Side-chain edits in a minibinder against a Bacteroides HU protein

The target is an HU family DNA-binding protein from Bacteroides.

Target sequence: MKKIDLIRSIAVKSNLKKEQIAIVVEGVMEAIAEALHQGESVTLVGFGTFEVKERKARKGYNLSTGEIMTIPGKKTVRFKPGAKMNLEKKHQDTSR

Starting minibinder sequence: GSSITIREIIKKVAKTTLKRLGRDITEEQKKDLAEAFKEAMKFVFAEFAKESGNEDIAEALDEPLDELAKEFVKNLEELAKDESS

The predicted pose of the binder on its target:
């Protein structure tokens, strides 16, 4: 789904004009992009944490060709589920 | 608790929203802006989850994003009252 499609879908359900919706949508995307650029994490209480990691350009191994290739740097996201998403089994040592 | 990072995101969006829309935001508009905020956040975080191999968690985002949308509206209200910060 592209940004324009998102704005249109919100506009169907809303009394706001598309331009007003765009202000909010663009604001969210820009604020998150800035946080990603700074390497910040985002925690959603009761859900988990999205860790933003910036990867430098690096060498990677291509399993198909057996060759080393340059992987361009980019931002990646790792999701760590919170306790509510997991059934709370970590570090309860029942064998002790 | 919410991280300082997510609070800064909410604050920036609320500030930008008021600057571009003006300070005359009705209660009905606040509700509609909250829904727009929620859908935008959901779109972005669903894309992050998909990239992490956790597709189809978008509906699990509804509850936590409802809380953030309330905080977004609270920031809109506080900033609309604040004339010199």
């Amino acid at each position: 789904m592209k940004k324009i499609d998102l704005i249109r879908s919100i506009a169907v359900k809303s009394n706001l004009k598309k331009e007003q919706i765009a202000i909010v949508v663009e604001g969210v995307m820009e604020a998150i992009a800035e946080a990603l650029h700074q390497g910040e994490s985002v925690t959603l209480v009761g859900f988990g944490t999205f860790e933003v990691k910036e990867r430098k350009a690096r060498k990677g191994y291509n399993l198909s060709t057996g060759e080393i290739m340059t992987i361009p740097g980019k931002k990646t996201v790792r999701f760590k589920p919170g306790a509510k998403m997991n059934l709370e089994k970590k570090h309860q040592d029942t064998s002790r | 608790g919410s991280s300082i990072t997510i609070r800064e995101i909410i604050k920036k969006v609320a500030k930008t929203t008021l600057k571009r829309l003006g300070r005359d935001i009705t209660e009905e508009q606040k509700k509609d802006l909250a829904e727009a905020f929620k859908e935008a956040m959901k779109f972005v975080f669903a894309e992050f989850a998909k990239e992490s191999g956790n597709e189809d968690i978008a509906e699990a985002l509804d509850e936590p994003l409802d809380e953030l949308a309330k905080e977004f509206v609270k920031n809109l209200e506080e900033l609309a009252k604040d004339e010199s910060s």

All structures and binding outcomes described here are computed predictions, and none has been measured experimentally.

The binder carrying F48A/A49T/A60I is predicted to be comparable to the starting design, which remains the running best. Alanine at 48 keeps target V77 but gives up I32, L36 and F50. Meanwhile, binder T49 settles against target F50 and V77, and position 60 moves from target F47 to M85. The new contacts may offset the loss of the aromatic ring.

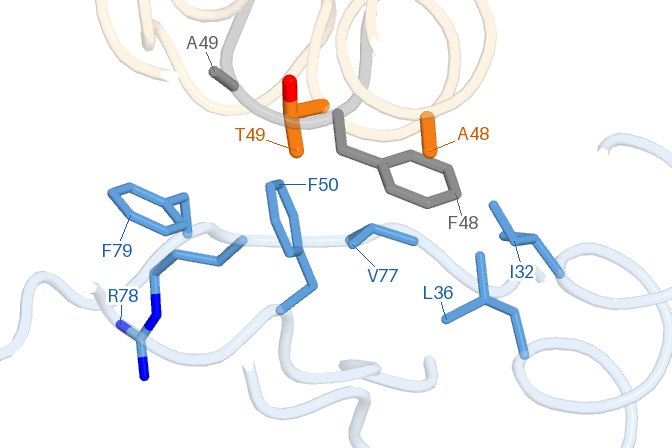
F48A/A49T near target I32, L36, F50 and V77, with old side chains gray, new ones orange and target residues blue. Here and below, any dashes link polar atoms that lie close in one sampled model; only those that persist from model to model count as bonds in the text.

Introduced into the running best, G1S/V44A/S52A produces no net change in predicted binding and is set aside. Shortening binder V44 largely withdraws it from target M29 and I32, while S1 finds no steady partner. Binder A52 now rests against target R78, so one small contact may compensate for another.

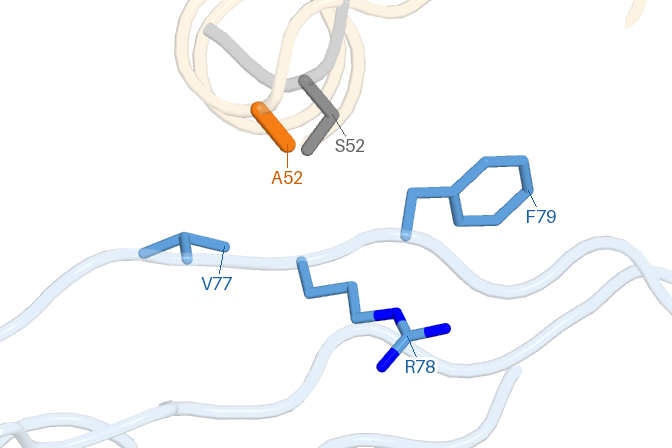
S52A beside target V77, R78 and F79.

For Q29L/L33I/A49F, binding is expected to hold, and the running best stays. Binder positions 29 and 33 both remain against target L16. The new ring at 49 meets target F79, where alanine only grazed F50, but the added hydrophobic bulk brings no evident benefit in this combination.

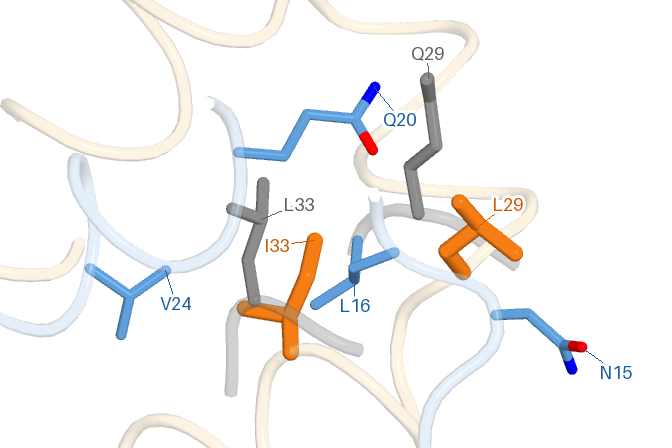
Q29L/L33I with target N15, L16, Q20 and V24.

Consider S52M/P64F. Its modelled affinity is neither raised nor lowered, and it is not retained. Methionine at 52 lies against target F50, V77, R78 and F79, a strand surface that serine scarcely reached, while position 64 keeps target F47. The contacts do not explain why the fuller packing earns nothing.

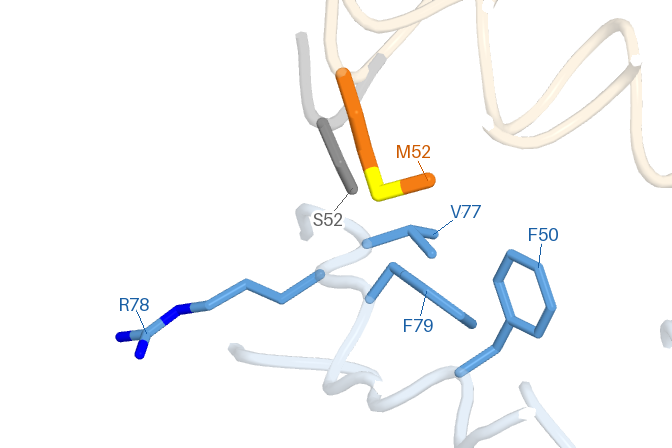
S52M among target F50, V77, R78 and F79.

Under I9L/E28D/Q29W, the interaction is predicted to be unaffected, so the starting design continues. Leucine at 9 keeps target A31 and I32 but loses V42, and the shorter acid at 28 drops its hydrogen bond to target N15. Binder W29 reaches target Q20 as well as L16, perhaps balancing these losses.

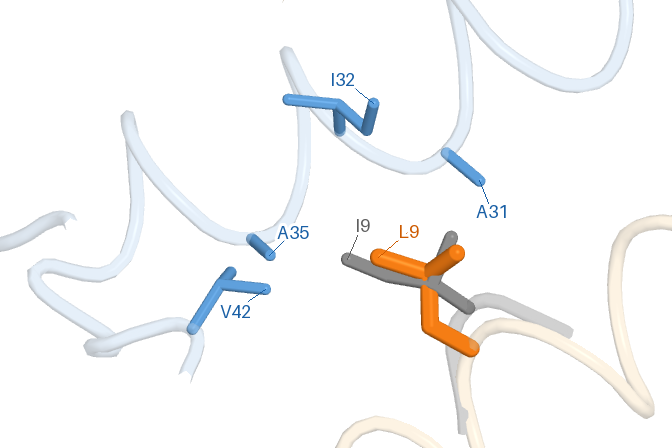
I9L near target A31, I32, A35 and V42.

The S3N/I6A/F48L mutant is a stronger predicted binder and becomes the running best. Binder N3 hydrogen-bonds to target S41 and T43, where serine only brushed S41. Alanine at 6 exchanges target V42 for L44, and the backbones of binder I4 and A6 both bond to target T43. Leucine at 48 keeps target L36, F50 and V77 while releasing I32. Closer pairing with the target strand plausibly underlies the gain, although no edit is tested alone.

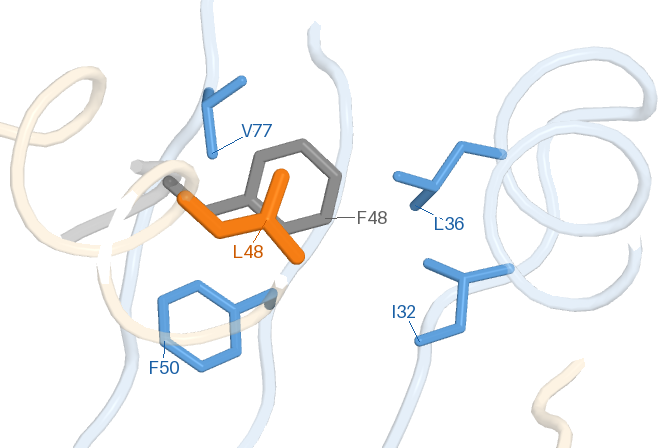
F48L with target I32, L36, F50 and V77.

Adding I4V/A6L to this new running best produces no net change in computed binding, and the pair is dropped. Binder L6 touches target V42, T43 and L44 but lacks alanine's backbone hydrogen bond. Position 4 loses its steady contacts, including backbone bonds to target S41 and T43. Side-chain packing appears to substitute for strand pairing without surpassing it.

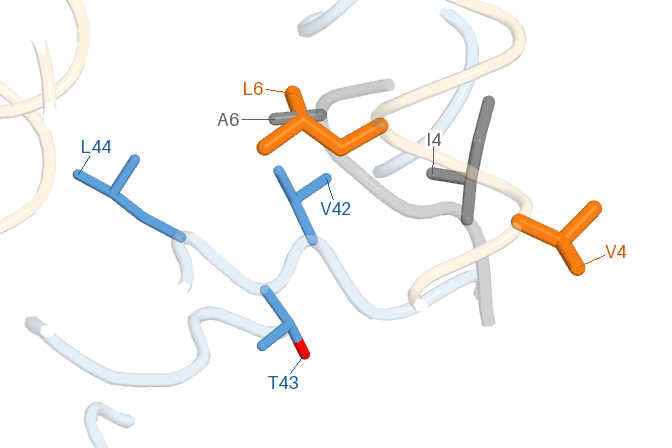
I4V/A6L near target V42, T43 and L44, with the old binder overlaid on the new pose.

For S2P/E35F, binding is expected to rise, and both edits are carried forward. Proline at 2 preserves the backbone bond to target S41 and adds contact with target E40. Binder E35 had no steady partner, whereas phenylalanine lies against target I10 and K13. An aromatic ring suits isoleucine and the aliphatic stem of lysine, though either edit could account for the improvement.

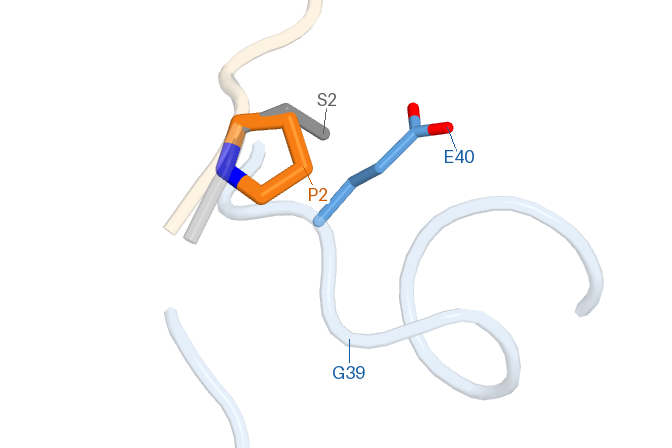
S2P beside target G39 and E40.

Consider I4V/I57L/A60Y. Predicted affinity is raised, making this mutant the running best. Tyrosine at 60 retains target F47 and M85 and extends to E88, a mixed surface that may suit a ring with a polar tip. Binder L57 keeps target F47 and F79 but leaves M85. Here binder V4 preserves the backbone bonds to target S41 and T43, which it lacked alongside A6L, suggesting that its behaviour depends on its neighbours.

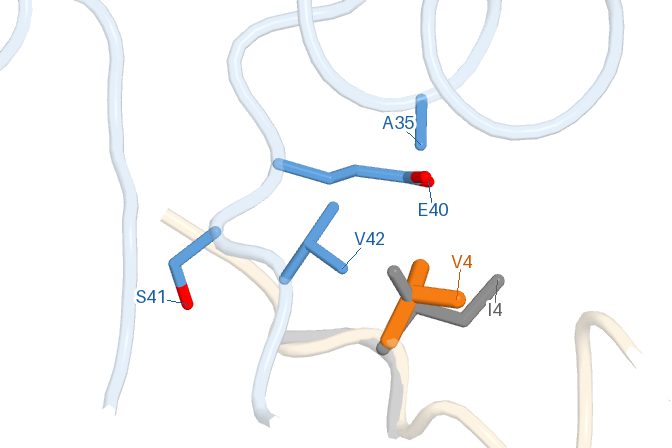
I4V with target A35, E40, S41 and V42.

Under Q29E/D56E/P64I, the modelled interaction is essentially unaffected, and the edits are not kept. Binder E29 lies against target L16 as glutamine did, and binder E56 only skims target K89, forming no salt bridge. Isoleucine at 64 trades target L44 for F47, apparently an even exchange of hydrophobic partners.

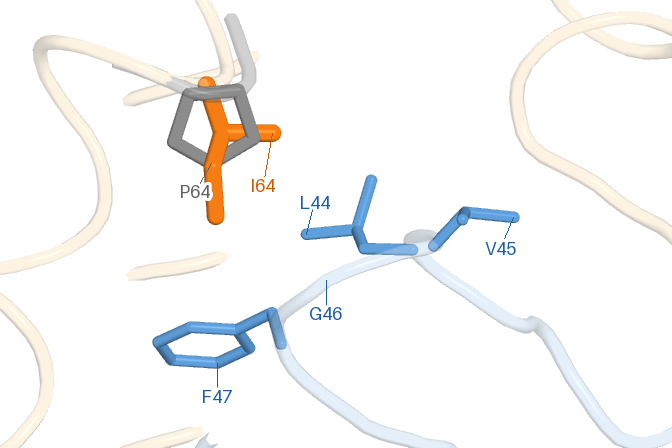
P64I near target L44, V45, G46 and F47.

The binder with K12R/P64L is predicted to match the running best, which stands. Arginine at 12 conserves the salt bridge to target E34 and adds contact with A31. Leucine at 64 meets target L44 as proline did, while binder L68 loses that same partner. Largely conserved chemistry may explain the unchanged result.

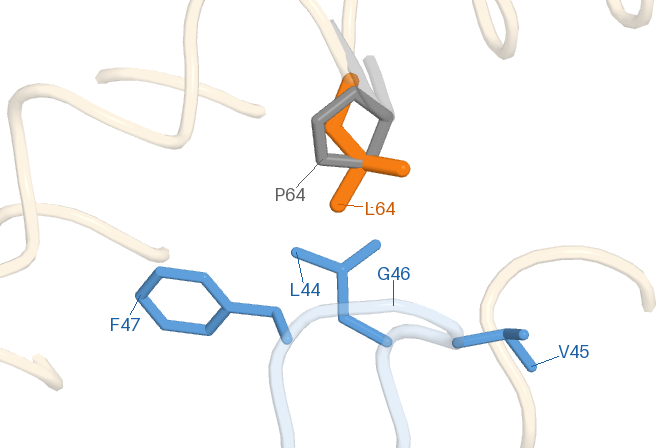
P64L beside target L44, V45, G46 and F47.

Introducing K12R/R20Q produces no net change in expected binding, so neither edit is adopted. Binder R12 again pairs with target E34 and touches A31. Glutamine at binder position 20 lies against target I23 just as arginine did, which suggests that this contact does not need a positive charge.

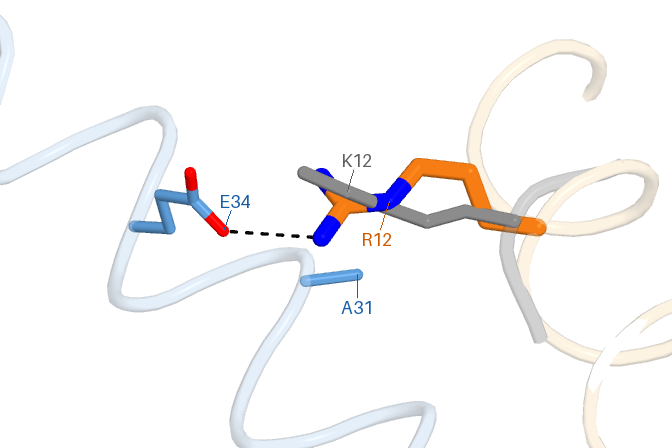
K12R with target A31 and E34.

For F35L/A49D/Y60S, binding is expected to fall sharply, and the mutant is discarded. Leucine at 35 keeps target K13 but loses I10. Serine at 60 gives up target F47 and E88 and only grazes M85 and L87. Aspartate at 49 leaves target F50, and a charge beside that aromatic surface is probably costly to desolvate. The large loss cannot be assigned to any single edit.

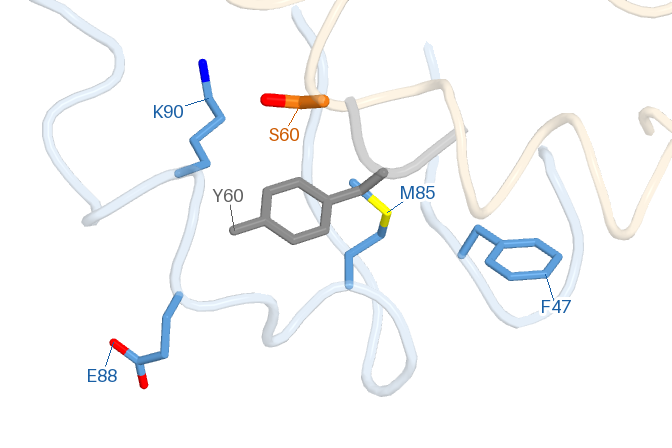
Y60S near target F47, M85, E88 and K90.

Consider F43V/L48S/E51L. Computed affinity is lowered, and the running best is retained. Valine at 43 keeps target L6 but loses M1 and M29, serine at 48 keeps target F50 but loses L36 and V77, and position 51 also leaves V77. New hydrogen bonds from binder S52 to the target backbone apparently fail to compensate. Since alanine at 48 was tolerated in another combination, serine's polarity or the accompanying edits may matter more than size at 48 alone.

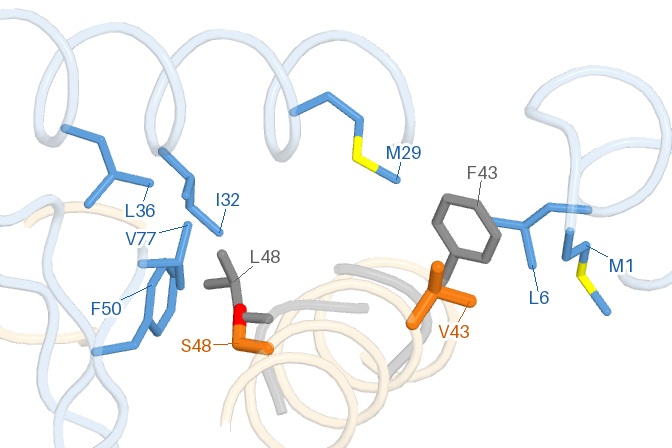
L48S/F43V with target M1, L6, M29, L36, F50 and V77.

Under E28Q/A49L/N54R, the interaction is predicted to be unaffected, and the running best is unchanged. Binder Q28 loses the hydrogen bond to target N15, while position 54 stays on target F79. Leucine at 49 extends beyond target F50 to F47 and F79, but binder L57 loses F47, so packing may simply be redistributed.

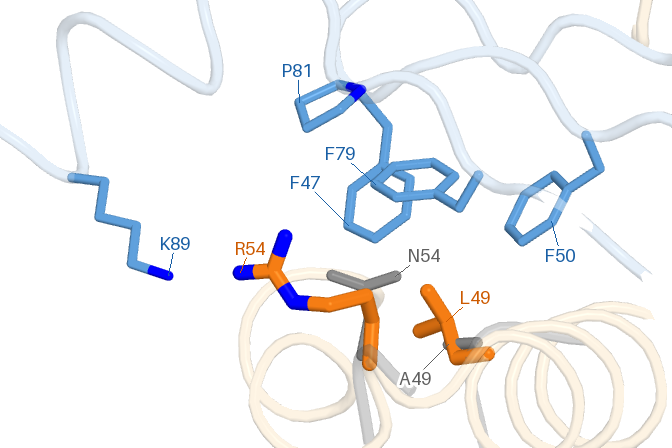
A49L/N54R near target F47, F50 and F79.

The A6V/R20Q mutant is a comparable predicted binder and is not carried forward. Valine at 6 loses alanine's backbone bond to target T43 and its contact with L44, while binder Q20 again keeps target I23. The contacts leave it unclear why this loosening has no apparent cost.

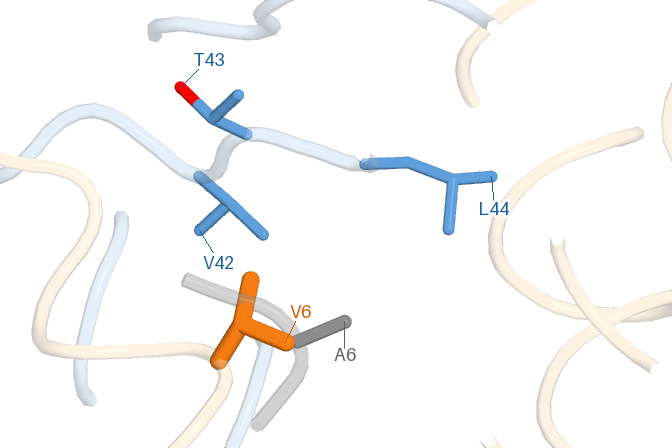
A6V beside target V42, T43 and L44.

The best design overall carries S2P/S3N/I4V/I6A/E35F/F48L/I57L/A60Y and is predicted to bind far better than the start, with a confidently modelled interface.

Final sequence: GPNVTAREIIKKVAKTTLKRLGRDITEEQKKDLAFAFKEAMKFVFAELAKESGNEDLAEYLDEPLDELAKEFVKNLEELAKDESS

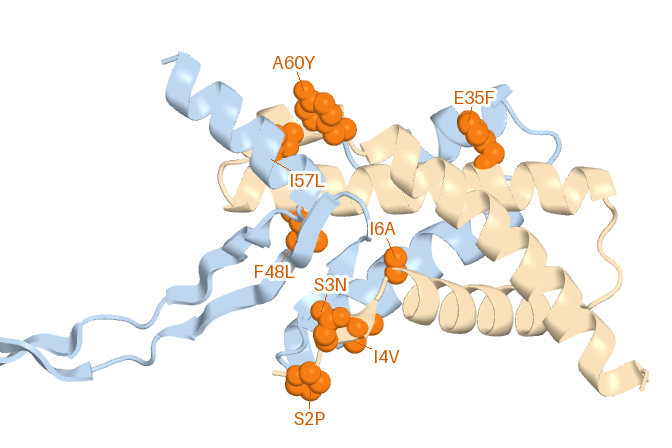
The whole final complex, with the target pale blue, the binder pale orange and side chains that differ from the start as orange spheres.

The predictions favour a broad hydrophobic face bordered by hydrogen bonds. Binder P2, N3, V4 and A6 run along the target strand at S41 and T43, with asparagine supplying side-chain hydrogen bonds and the others bonding through the backbone. Nonpolar binder residues I9, V13, F37, F43, V44 and F45 cover the target helix around V28, M29 and I32, while binder L48 meets target L36, F50 and V77. Aromatic rings are favoured at binder position 35, against target I10 and K13, and at 60, against target F47, M85 and E88, although each arrived with other edits. Either lysine or arginine at 12 serves target E34.

The predictions disfavour combinations that shrink the rings at 35, 43 or 60 while placing aspartate at 49 or serine at 48, beside target F50. Extra bulk at binder positions 29, 49, 52 or 64 is tolerated in the combinations tried, but brings no predicted gain.